Changing a nanobody against a Fic family protein

An arginine in a loop of the target, a Fic family protein from Pseudomonadota, brings a long, positively charged side chain to a site built from helices and loops. The binder facing it is a nanobody. Every structure and every effect on binding described here is a computed prediction, not a measurement.

Target sequence: MPRTQNWIGGSRPGNARFVPPPANAVGPALGDLERYIHHTEHTLPPLVRVALAHAQFETIHPFLDGNGRIGRLLIAMLLEAWEFVPEPLLYVSGYLKKHQRAYYDRLSAIRLDGDWEGWVSFFLEAVEAAADEAQGSIVAIAARIADDRKRVLELGTSTLATLRLFELLPTMPRITIDRAAQLLSVTPPTAAKAIQGLQAADVLRETTGRSRNQSFLYVSYVQLLVD

Starting nanobody: QVQLVESGGGLVQPGGSLRLSCAASGSDVSDLYLGWYRQAPGEQRESVASMLRDGSAFYADSVKGRFTISRDNAKNTVALQMNSLKPEDTAVYYCHAFEYYDDEDYDYWGQGTQVTVSS

Modelled complex:
């Protein structure tokens, strides 16, 4: 279908950043987008299709508020639904938010100049950068875990429960005595000793400041996840 | 100081049942990790049942399905219902409470109650 991009073009220069299409055009345009997303035969590569679908959603602008956030969520959902990339560490939405000016300029160039090729190129750069960042994060995470495992093994106070708990932390980085006892199938005193061992190895840190109902976090690991 | 007093031990025939009870004082049982241990002659003390503060229970494989740990917060007691008893369950049974407070672990033990299963 030729383009909902023409509807974005409402008032032009000077005093409008973006004018959404008239309300009566939104329903048909969304129908066209839905058909495109669910189409089973495509001549374009999956990443190009995601780029086009995202830009079309932003062009249609179907909600009064939150279109940018919803449009960026659509990227993650399509990548997962089309099984194109491993989901956990690919964060294209974060790249677009970090480069927000270029992102809006590329979307505007579609509307003003029909520059779909510029948008697809920018989107593919965003995917590449997100993949590179995810790869770097995986390497940093693996290195941290390896260093910490070595420290845990070198402590003379480490028990089997200590080592078993350490190996669970990447999937459960916040832990309590109750939860450790459950996961390890050990008594609470044994779980407490395992946690104390990981504190001595500088792996776990108590985060609540309370005397009871304490919670322990693998701080260095979690920080690598959010960087 | 937490103190624990067991009761309910005795002599029972194979296949019989006993209910052990443990009265706690000095702290609320809801603040403690509760458990039962046993020690047969010539053996090391072993965990039989443990209870987390949310009431979740864990059991040694040798007693799973036959024993049930429970607590009564209003009476400040913990109990062990022992069904389908076997001669190998013969031991001194100890009530245990554990607390992790200010980065220190505290273990509290009762004096024990004898359970004898014999035909």
């Amino acid at each position: 279908m030729p383009r909902t991009q023409n509807w974005i073009g409402g008032s032009r220069p000077g005093n409008a950043r973006f004018v959404p299409p008239p309300a009566n055009a939104v329903g048909p345009a969304l129908g066209d987008l839905e058909r495109y997303i669910h189409h089973t035969e495509h001549t374009l590569p999956p990443l190009v299709r995601v780029a086009l679908a995202h830009a079309q959603f932003e062009t249609i602008h179907p909600f009064l508020d939150g279109n940018g956030r919803i449009g960026r969520l659509l990227i993650a959902m399509l990548l997962e639904a089309w099984e194109f990339v491993p989901e956990p560490l690919l964060y294209v939405s974060g790249y677009l938010k970090k480069h927000q000016r270029a992102y809006y300029d590329r979307l505007s160039a579609i509307r003003l100049d029909g520059d779909w090729e510029g948008w697809v190129s920018f989107f593919l750069e965003a995917v590449e950068a997100a993949a590179d960042e995810a790869q770097g994060s995986i390497v940093a995470i693996a290195a941290r875990i390896a260093d910490d495992r070595k420290r845990v093994l070198e402590l003379g106070t480490s028990t089997l429960a200590t080592l078993r708990l350490f190996e669970l932390l990447p999937t459960m980085p916040r832990i309590t005595i109750d939860r450790a006892a459950q996961l390890l199938s050990v008594t609470p005193p044994t779980a407490a000793k395992a946690i104390q061992g990981l504190q001595a190895a500088d792996v776990l840190r108590e985060t609540t400041g309370r005397s009871r109902n304490q919670s322990f976090l693998y701080v260095s690991y979690v920080q690598l996840l959010v960087d | 100081q937490v103190q624990l007093v067991e009761s309910g031990g005795g002599l029972v025939q194979p296949g019989g049942s006993l209910r052990l009870s443990c009265a706690a004082s000095g702290s609320d049982v809801s603040d403690l990790y509760l458990g039962w241990y046993r020690q047969a002659p010539g053996e090391q003390r072993e965990s039989v049942a443990s209870m987390l503060r949310d009431g979740s229970a864990f059991y040694a494989d040798s007693v799973k399905g036959r024993f049930t740990i429970s607590r009564d917060n209003a009476k400040n007691t913990v109990a062990l219902q022992m069904n389908s008893l076997k001669p190998e369950d013969t031991a001194v049974y100890y009530c245990h409470a554990f607390e992790y407070y200010d980065d220190e672990d505290y273990d509290y033990w009762g004096q024990g109650t004898q359970v004898t299963v014999s035909s």

Numbering runs sequentially along each chain, without an antibody scheme. That arginine is target Arg212, and at the start it forms a salt bridge with binder Glu99 in CDR3. Binder Tyr33 in CDR1, along with Leu52 and Arg53 in CDR2, meets a target helix at Asp178. Each round changes the template, meaning the best nanobody so far.

Round 1 puts glycine in place of Asp105, a CDR3 residue that forms a salt bridge with target Lys193. Predicted affinity is higher, and the change enters the template. Gly105 only grazes target Gln196, but its neighbors gain contacts: binder Glu99 packs against target Arg212, binder Asp102 rests on target Ser211, and the backbone of binder Asp103 hydrogen-bonds to target Gln196. Glycine's flexibility may let the loop settle well enough to outweigh the lost salt bridge.

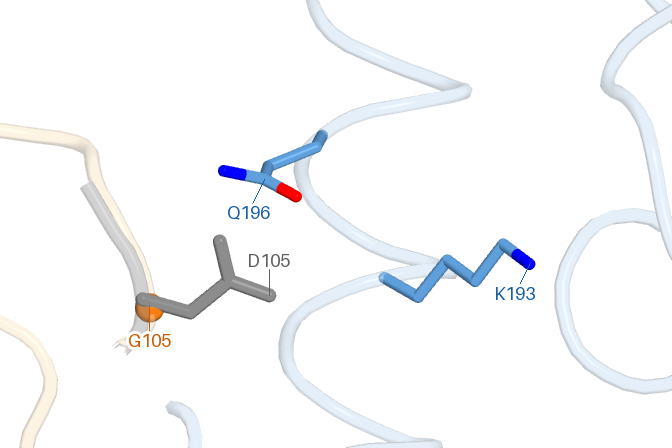
Glycine (orange) in place of binder Asp105 (gray), with target Lys193 and Gln196 in blue. Only one of the repeated predictions is pictured each time, with dashes for its possible hydrogen bonds; only those that persist from model to model count as bonds in the text.

Round 2 puts tyrosine in place of Asp102 and glycine in place of Asp103. The first aspartate holds target Ser211 through both backbone and side chain, while the second hydrogen-bonds to target Gln196 and Gln214. The pair is predicted to be beneficial and is carried forward. Both side-chain hydrogen bonds disappear, but the backbone bonds to target Ser211 and Gln196 persist, and Tyr102 lies against the serine. Perhaps the aspartates' bonds do not repay the cost of drawing charges out of water, though neither change is tested alone.

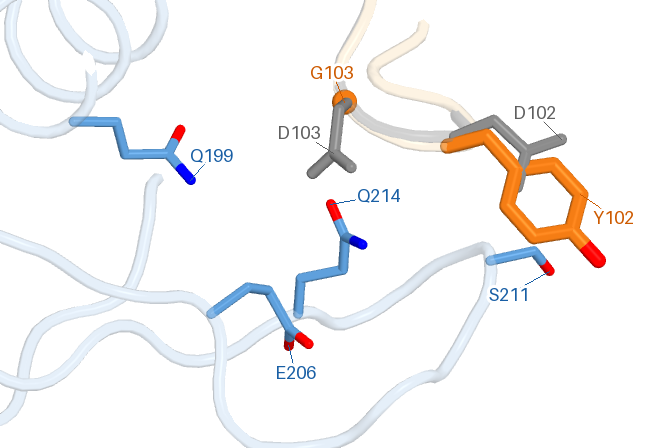
Tyrosine in place of binder Asp102 and glycine in place of Asp103, with target Gln199, Glu206, Ser211 and Gln214.

Round 3 tries lysine in place of Tyr33, serine in place of Arg53 and tryptophan in place of Tyr101. Tyr33 covers target Ile177, Asp178 and Pro188 and hydrogen-bonds to the aspartate. Arg53 bonds to target Asp178 and Asn213, and Tyr101 leans on target Ser211 and Arg212. Predicted affinity is far lower, so the template stands. No reliable pose emerges, leaving no new contacts to interpret. Disrupting the group around target Asp178 is one plausible cause.

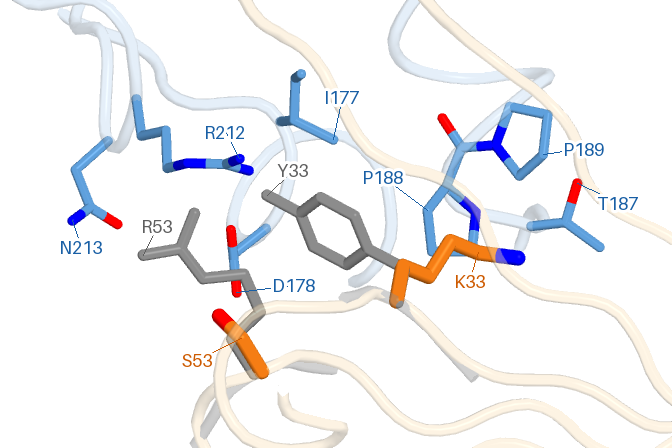
Lysine in place of binder Tyr33 and serine in place of Arg53, laid onto the template's pose beside target Ile177, Asp178, Pro188 and Asn213.

Round 4 places methionine in place of Leu52, which sits against target Asp178. The change is predicted to be deleterious and is dropped. Methionine keeps that contact and also reaches target Ala181 and Pro188, so the contacts do not explain the loss. Its more flexible chain may cost more to hold still.

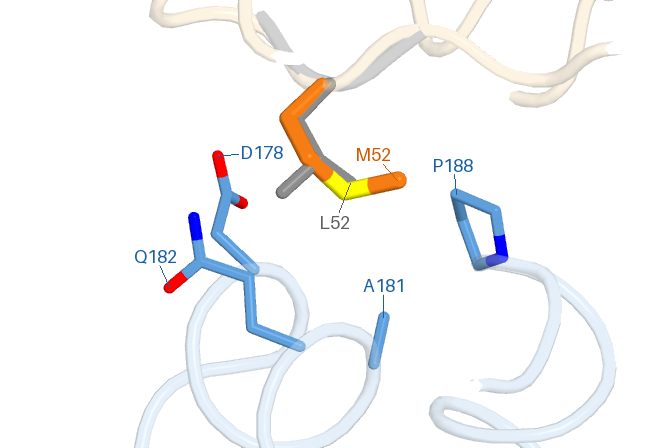
Methionine in place of binder Leu52, with target Asp178, Ala181, Gln182 and Pro188.

Round 5 combines histidine in place of Tyr102 with glutamine in place of Gly105. Tyr102 has its packing and backbone bond with target Ser211, and Gly105 just brushes target Gln196. Together the changes are predicted to be strongly deleterious, and neither is kept. The nanobody adopts a different pose, with His102 grazing target Tyr104 and Gln105 hydrogen-bonding to target His61 and Arg111. The altered CDR3 may no longer fit the original site well.

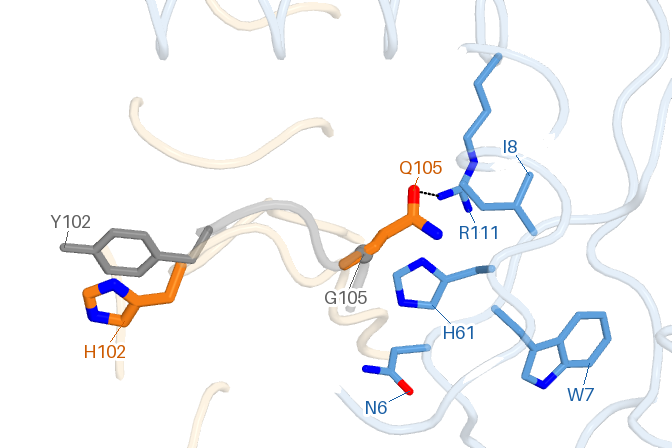
Histidine in place of binder Tyr102 and glutamine in place of Gly105, with the old binder laid onto the new pose near target Trp7, His61 and Arg111.

Round 6 has asparagine in place of Phe58, a CDR2 residue with no consistent target contact in this template, and tryptophan in place of Tyr101, which rests on target Ser211 and Arg212. Predicted affinity is lower, and the template stays. Asn58 skims target Ser185 and Val186, while Trp101 keeps the tyrosine's partners. These contacts offer no clear explanation.

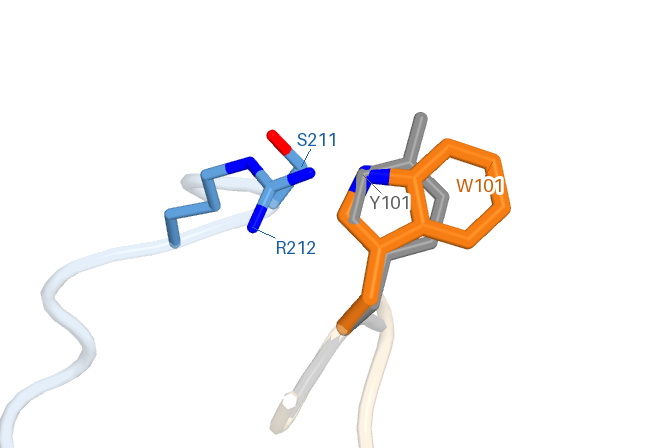
Tryptophan in place of binder Tyr101, with target Ser211 and Arg212.

Round 7 puts tyrosine in place of Phe58 and returns aspartate in place of both Tyr102 and Gly105. Phe58 has no regular partner, Tyr102 holds target Ser211, and Gly105 lightly touches target Gln196. The set is predicted to be deleterious and is left behind. Tyr58 meets target Gln182, the aspartates hydrogen-bond to target Ser211 and Gln196, and binder Tyr100 gains target Gln199 and Phe216. Those gains may not cover the cost of returning charge and stiffness to CDR3, a reading consistent with rounds 1 and 2.

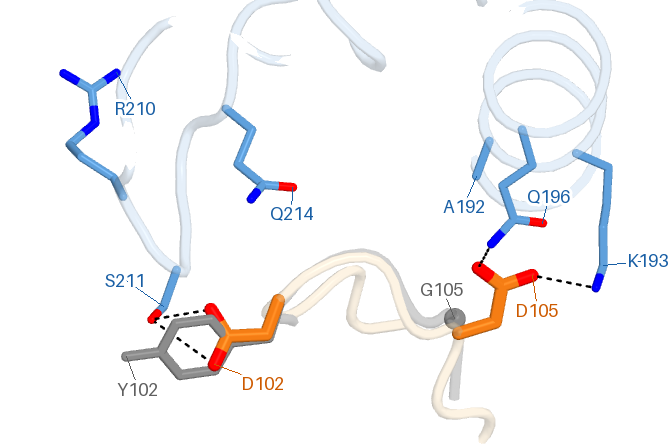
Aspartate in place of binder Tyr102 and Gly105, with target Lys193, Gln196, Arg210 and Ser211.

Round 8 tries isoleucine in place of Glu99, which lies along target Arg212 and pairs with its charge. Predicted affinity is lower, so glutamate stays. Isoleucine still packs against the arginine, and binder Asp31 takes up a salt bridge with it. That substitute pairing apparently does not make up for losing the negative charge at position 99.

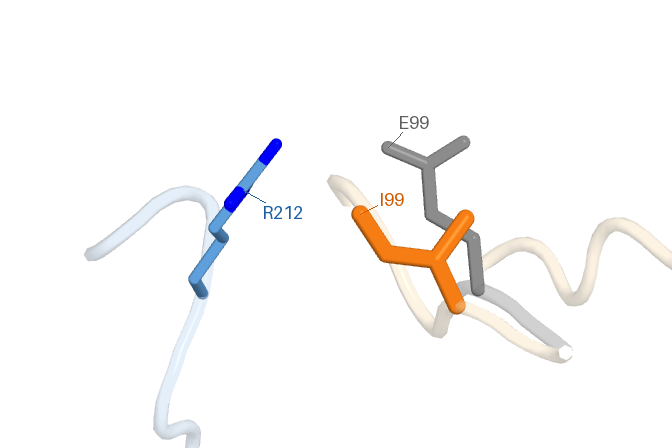
Isoleucine in place of binder Glu99, with target Arg212.

Round 9 brings glutamate in place of Asp31, a CDR1 residue in glancing contact with target Arg212, and glutamine in place of Tyr101, which covers target Ser211 and Arg212. The pair is predicted to be neutral, and the template is unchanged. Glu31 remains peripheral, and Gln101 packs against the arginine alone. An aromatic ring at position 101 seems dispensable, unless the two changes offset each other.

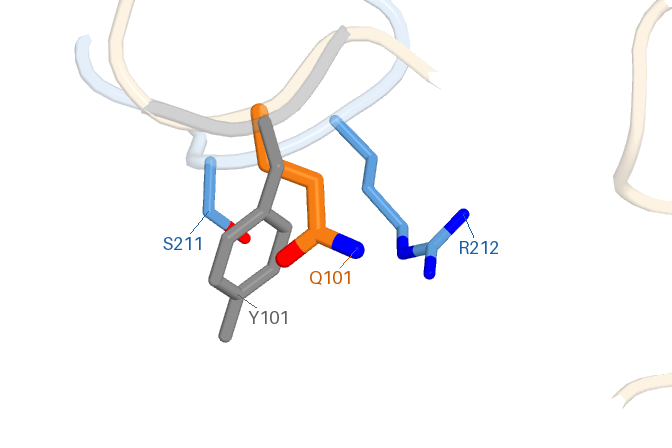
Glutamine in place of binder Tyr101, with target Ser211 and Arg212.

Round 10 puts arginine in place of Phe58, aspartate in place of Glu99 and lysine in place of Glu104. Phe58 lacks a lasting contact, Glu99 packs and pairs with target Arg212, and Glu104 in CDR3 grazes target Gln196. Predicted affinity is higher, and all three join the template. Arg58 lies against target Ser185 and Val186 and hydrogen-bonds to the serine's backbone. Asp99 keeps the salt bridge, while Lys104 stays marginal. Binder Asp31 now also packs and pairs with target Arg212, and binder Tyr102 reaches target Arg210. The gain could come from the new CDR2 contact, the closer hold on target Arg212 or the shift in charge.

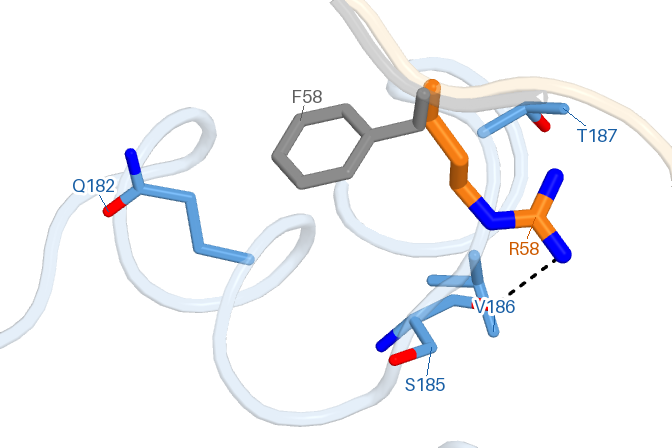
Arginine in place of binder Phe58, with target Gln182, Ser185, Val186 and Thr187.

Round 11 has glutamate in place of Tyr100 and glutamine in place of Tyr101. The first ring lies across target Ile177, Ala192 and Gln196, and the second against target Ser211 and Arg212. Predicted affinity is much lower, and both tyrosines are retained. Glu100 touches only target Ile177, Gln101 only target Arg212, and binder Tyr102 loses target Arg210. Since Gln101 is tolerated in round 9, the likelier cause is putting a charge where a ring covered a partly nonpolar surface.

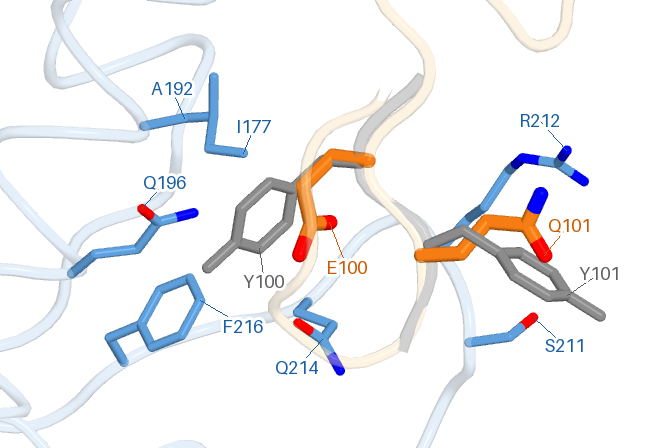
Glutamate in place of binder Tyr100 and glutamine in place of Tyr101, with target Ile177, Ala192, Gln196, Ser211 and Arg212.

Round 12 tries glutamate in place of Leu52 and lysine in place of Arg53. Here Leu52 touches target Asp178 and Gln182, while Arg53 bonds to target Asp178 through its backbone and both bonds and packs with target Asn213. The changes are predicted to be deleterious and are not adopted. Glu52 brings its negative charge close to target Asp178, Lys53 keeps only the hydrogen bond to target Asn213, and binder Tyr102 again loses target Arg210. Repulsion and reduced packing may both contribute.

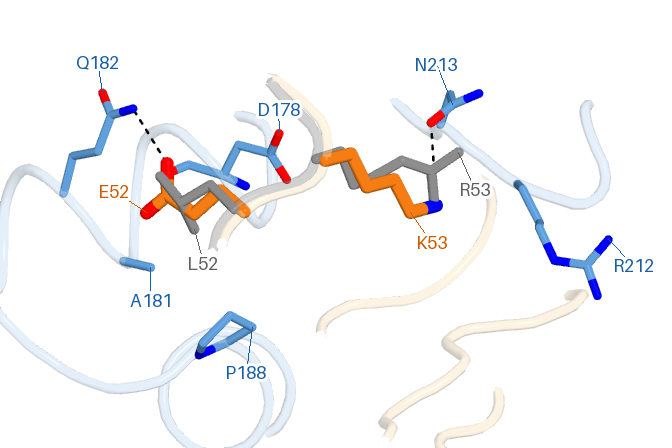
Glutamate in place of binder Leu52 and lysine in place of Arg53, with target Asp178, Gln182 and Asn213.

Round 13 puts phenylalanine in place of Arg58, tryptophan in place of Phe98 and leucine in place of Gly103. Arg58 engages target Ser185 and Val186, Phe98 in CDR3 covers target Pro188, Pro189 and Ala192, and the Gly103 backbone bonds to target Gln196. With these changes predicted affinity is lower, and the template holds. Phe58 shifts to target Gln182, Trp98 adds target Ile177, and Leu103 trades the backbone bond for packing against target Glu206, Gln214 and Phe216. Binder Tyr100 exchanges packing for a hydrogen bond at target Gln196, and binder Arg53 presses against the like-charged target Arg212. The lost bonds or that repulsion may outweigh the added packing.

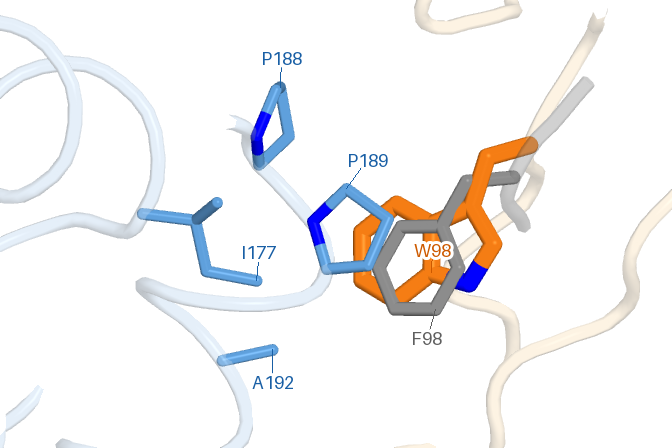
Tryptophan in place of binder Phe98, with target Ile177, Pro188, Pro189 and Ala192.

Round 14 combines isoleucine in place of Arg58 with glutamine in place of Tyr102. Arg58 holds target Ser185 and Val186, and Tyr102 touches target Arg210 and Ser211. The pair is predicted to be beneficial and becomes part of the template. Ile58 nestles against target Ala181 and Ser185, and Gln102 preserves the packing and backbone bond at target Ser211. Binder Tyr100 adds a hydrogen bond to target Gln196, while binder Asp31 loses its salt bridge. A branched nonpolar side chain plausibly suits the surface by target Ala181, though the two effects cannot be separated.

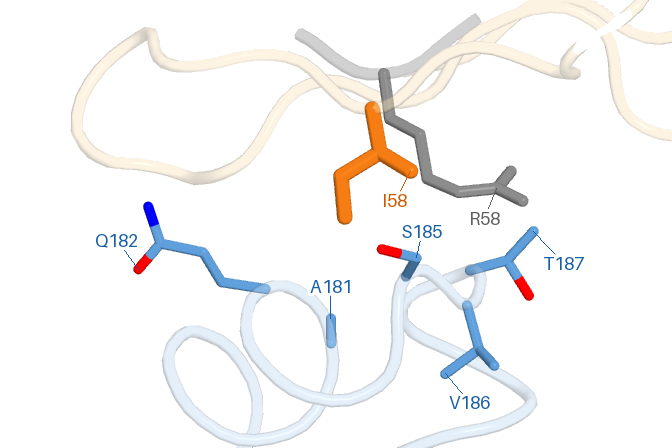
Isoleucine in place of binder Arg58, with target Ala181, Gln182, Ser185 and Val186.

Round 15 has tryptophan in place of Tyr100 and tyrosine in place of Gly103. Both old residues hydrogen-bond to target Gln196, and Tyr100 also packs there and on target Ile177 and Ala192. Predicted affinity is lower, and neither change is kept. Trp100 retains the packing but bonds to target Gln214 instead. Tyr103 keeps the backbone bond and reaches target Glu206 and Gln214. The extra bulk may strain the loop, echoing the leucine at position 103 in round 13.

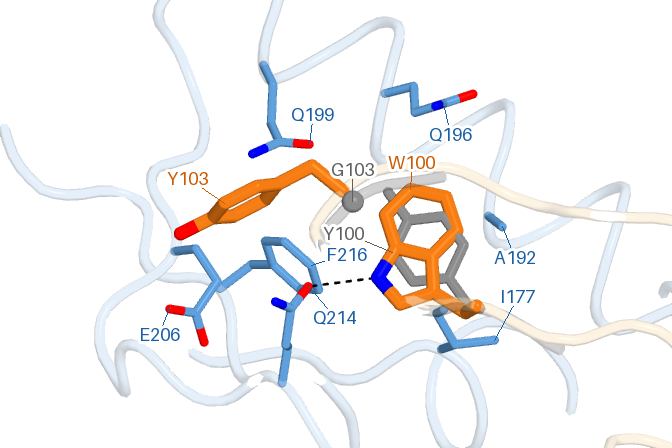
Tryptophan in place of binder Tyr100 and tyrosine in place of Gly103, with target Ile177, Ala192, Gln196, Glu206 and Gln214.

Round 16 pairs valine in place of Phe98 with tryptophan in place of Tyr100. Phe98 spans target Pro188, Pro189 and Ala192, and Tyr100 spans target Ile177, Ala192 and Gln196. The combination is predicted to be strongly deleterious and is set aside. Val98 reaches only target Pro189, while Trp100 behaves as in round 15. The steeper loss here suggests that valine is too small to cover the prolines, although it is not tested alone.

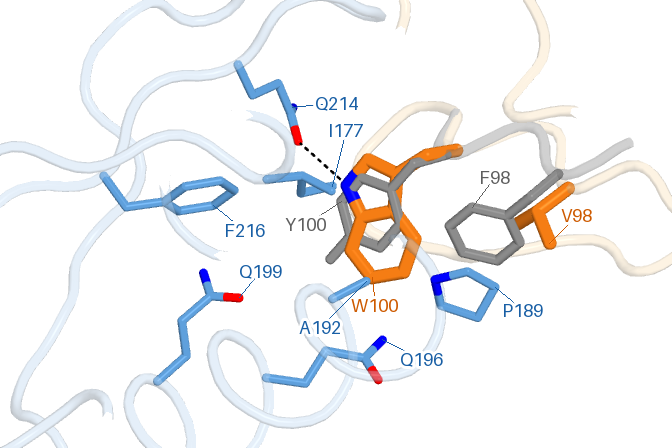
Valine in place of binder Phe98 and tryptophan in place of Tyr100, with target Ile177, Pro189, Ala192, Gln196 and Gln214.

The best design overall is the template from round 14. It differs from the starting nanobody by Ile58, Asp99, Gln102, Gly103, Lys104 and Gly105. Its predicted affinity is far higher than at the start, and its interface is modelled with confidence.

Final nanobody: QVQLVESGGGLVQPGGSLRLSCAASGSDVSDLYLGWYRQAPGEQRESVASMLRDGSAIYADSVKGRFTISRDNAKNTVALQMNSLKPEDTAVYYCHAFDYYQGKGYDYWGQGTQVTVSS

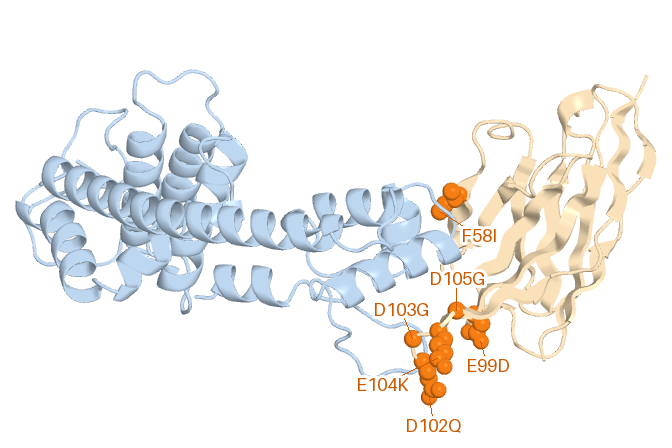
The final complex, with the target pale blue, the binder pale orange and the side chains that differ from the start as orange spheres.

Against this target, the predictions favor a binder that lays aromatic rings on the helices: Phe98 over target Pro188, Pro189 and Ala192, and Tyr100 over target Ile177, Ala192 and Gln196. They favor an acid at binder position 99 to pair with target Arg212, and keeping binder Tyr33, Leu52 and Arg53 around target Asp178. At binder position 58, isoleucine and arginine both pack against target Ser185 in improved designs. Binder positions 102 and 103 supply backbone bonds to target Ser211 and Gln196, with glutamine or tyrosine at 102 and glycine at both 103 and 105 in the preferred designs.

The predictions disfavor methionine at binder position 52, a nonpolar replacement for the acid at 99, and aspartate at 105, each shown by a single change. With less certainty, because the changes come in groups, they also argue against an acid at 52 or 100, a small side chain at 98, tryptophan at 100 or 101, and bulk at 103. Added contacts alone do not reliably raise predicted affinity here, and matched charge and a loop with room to settle appear to matter more.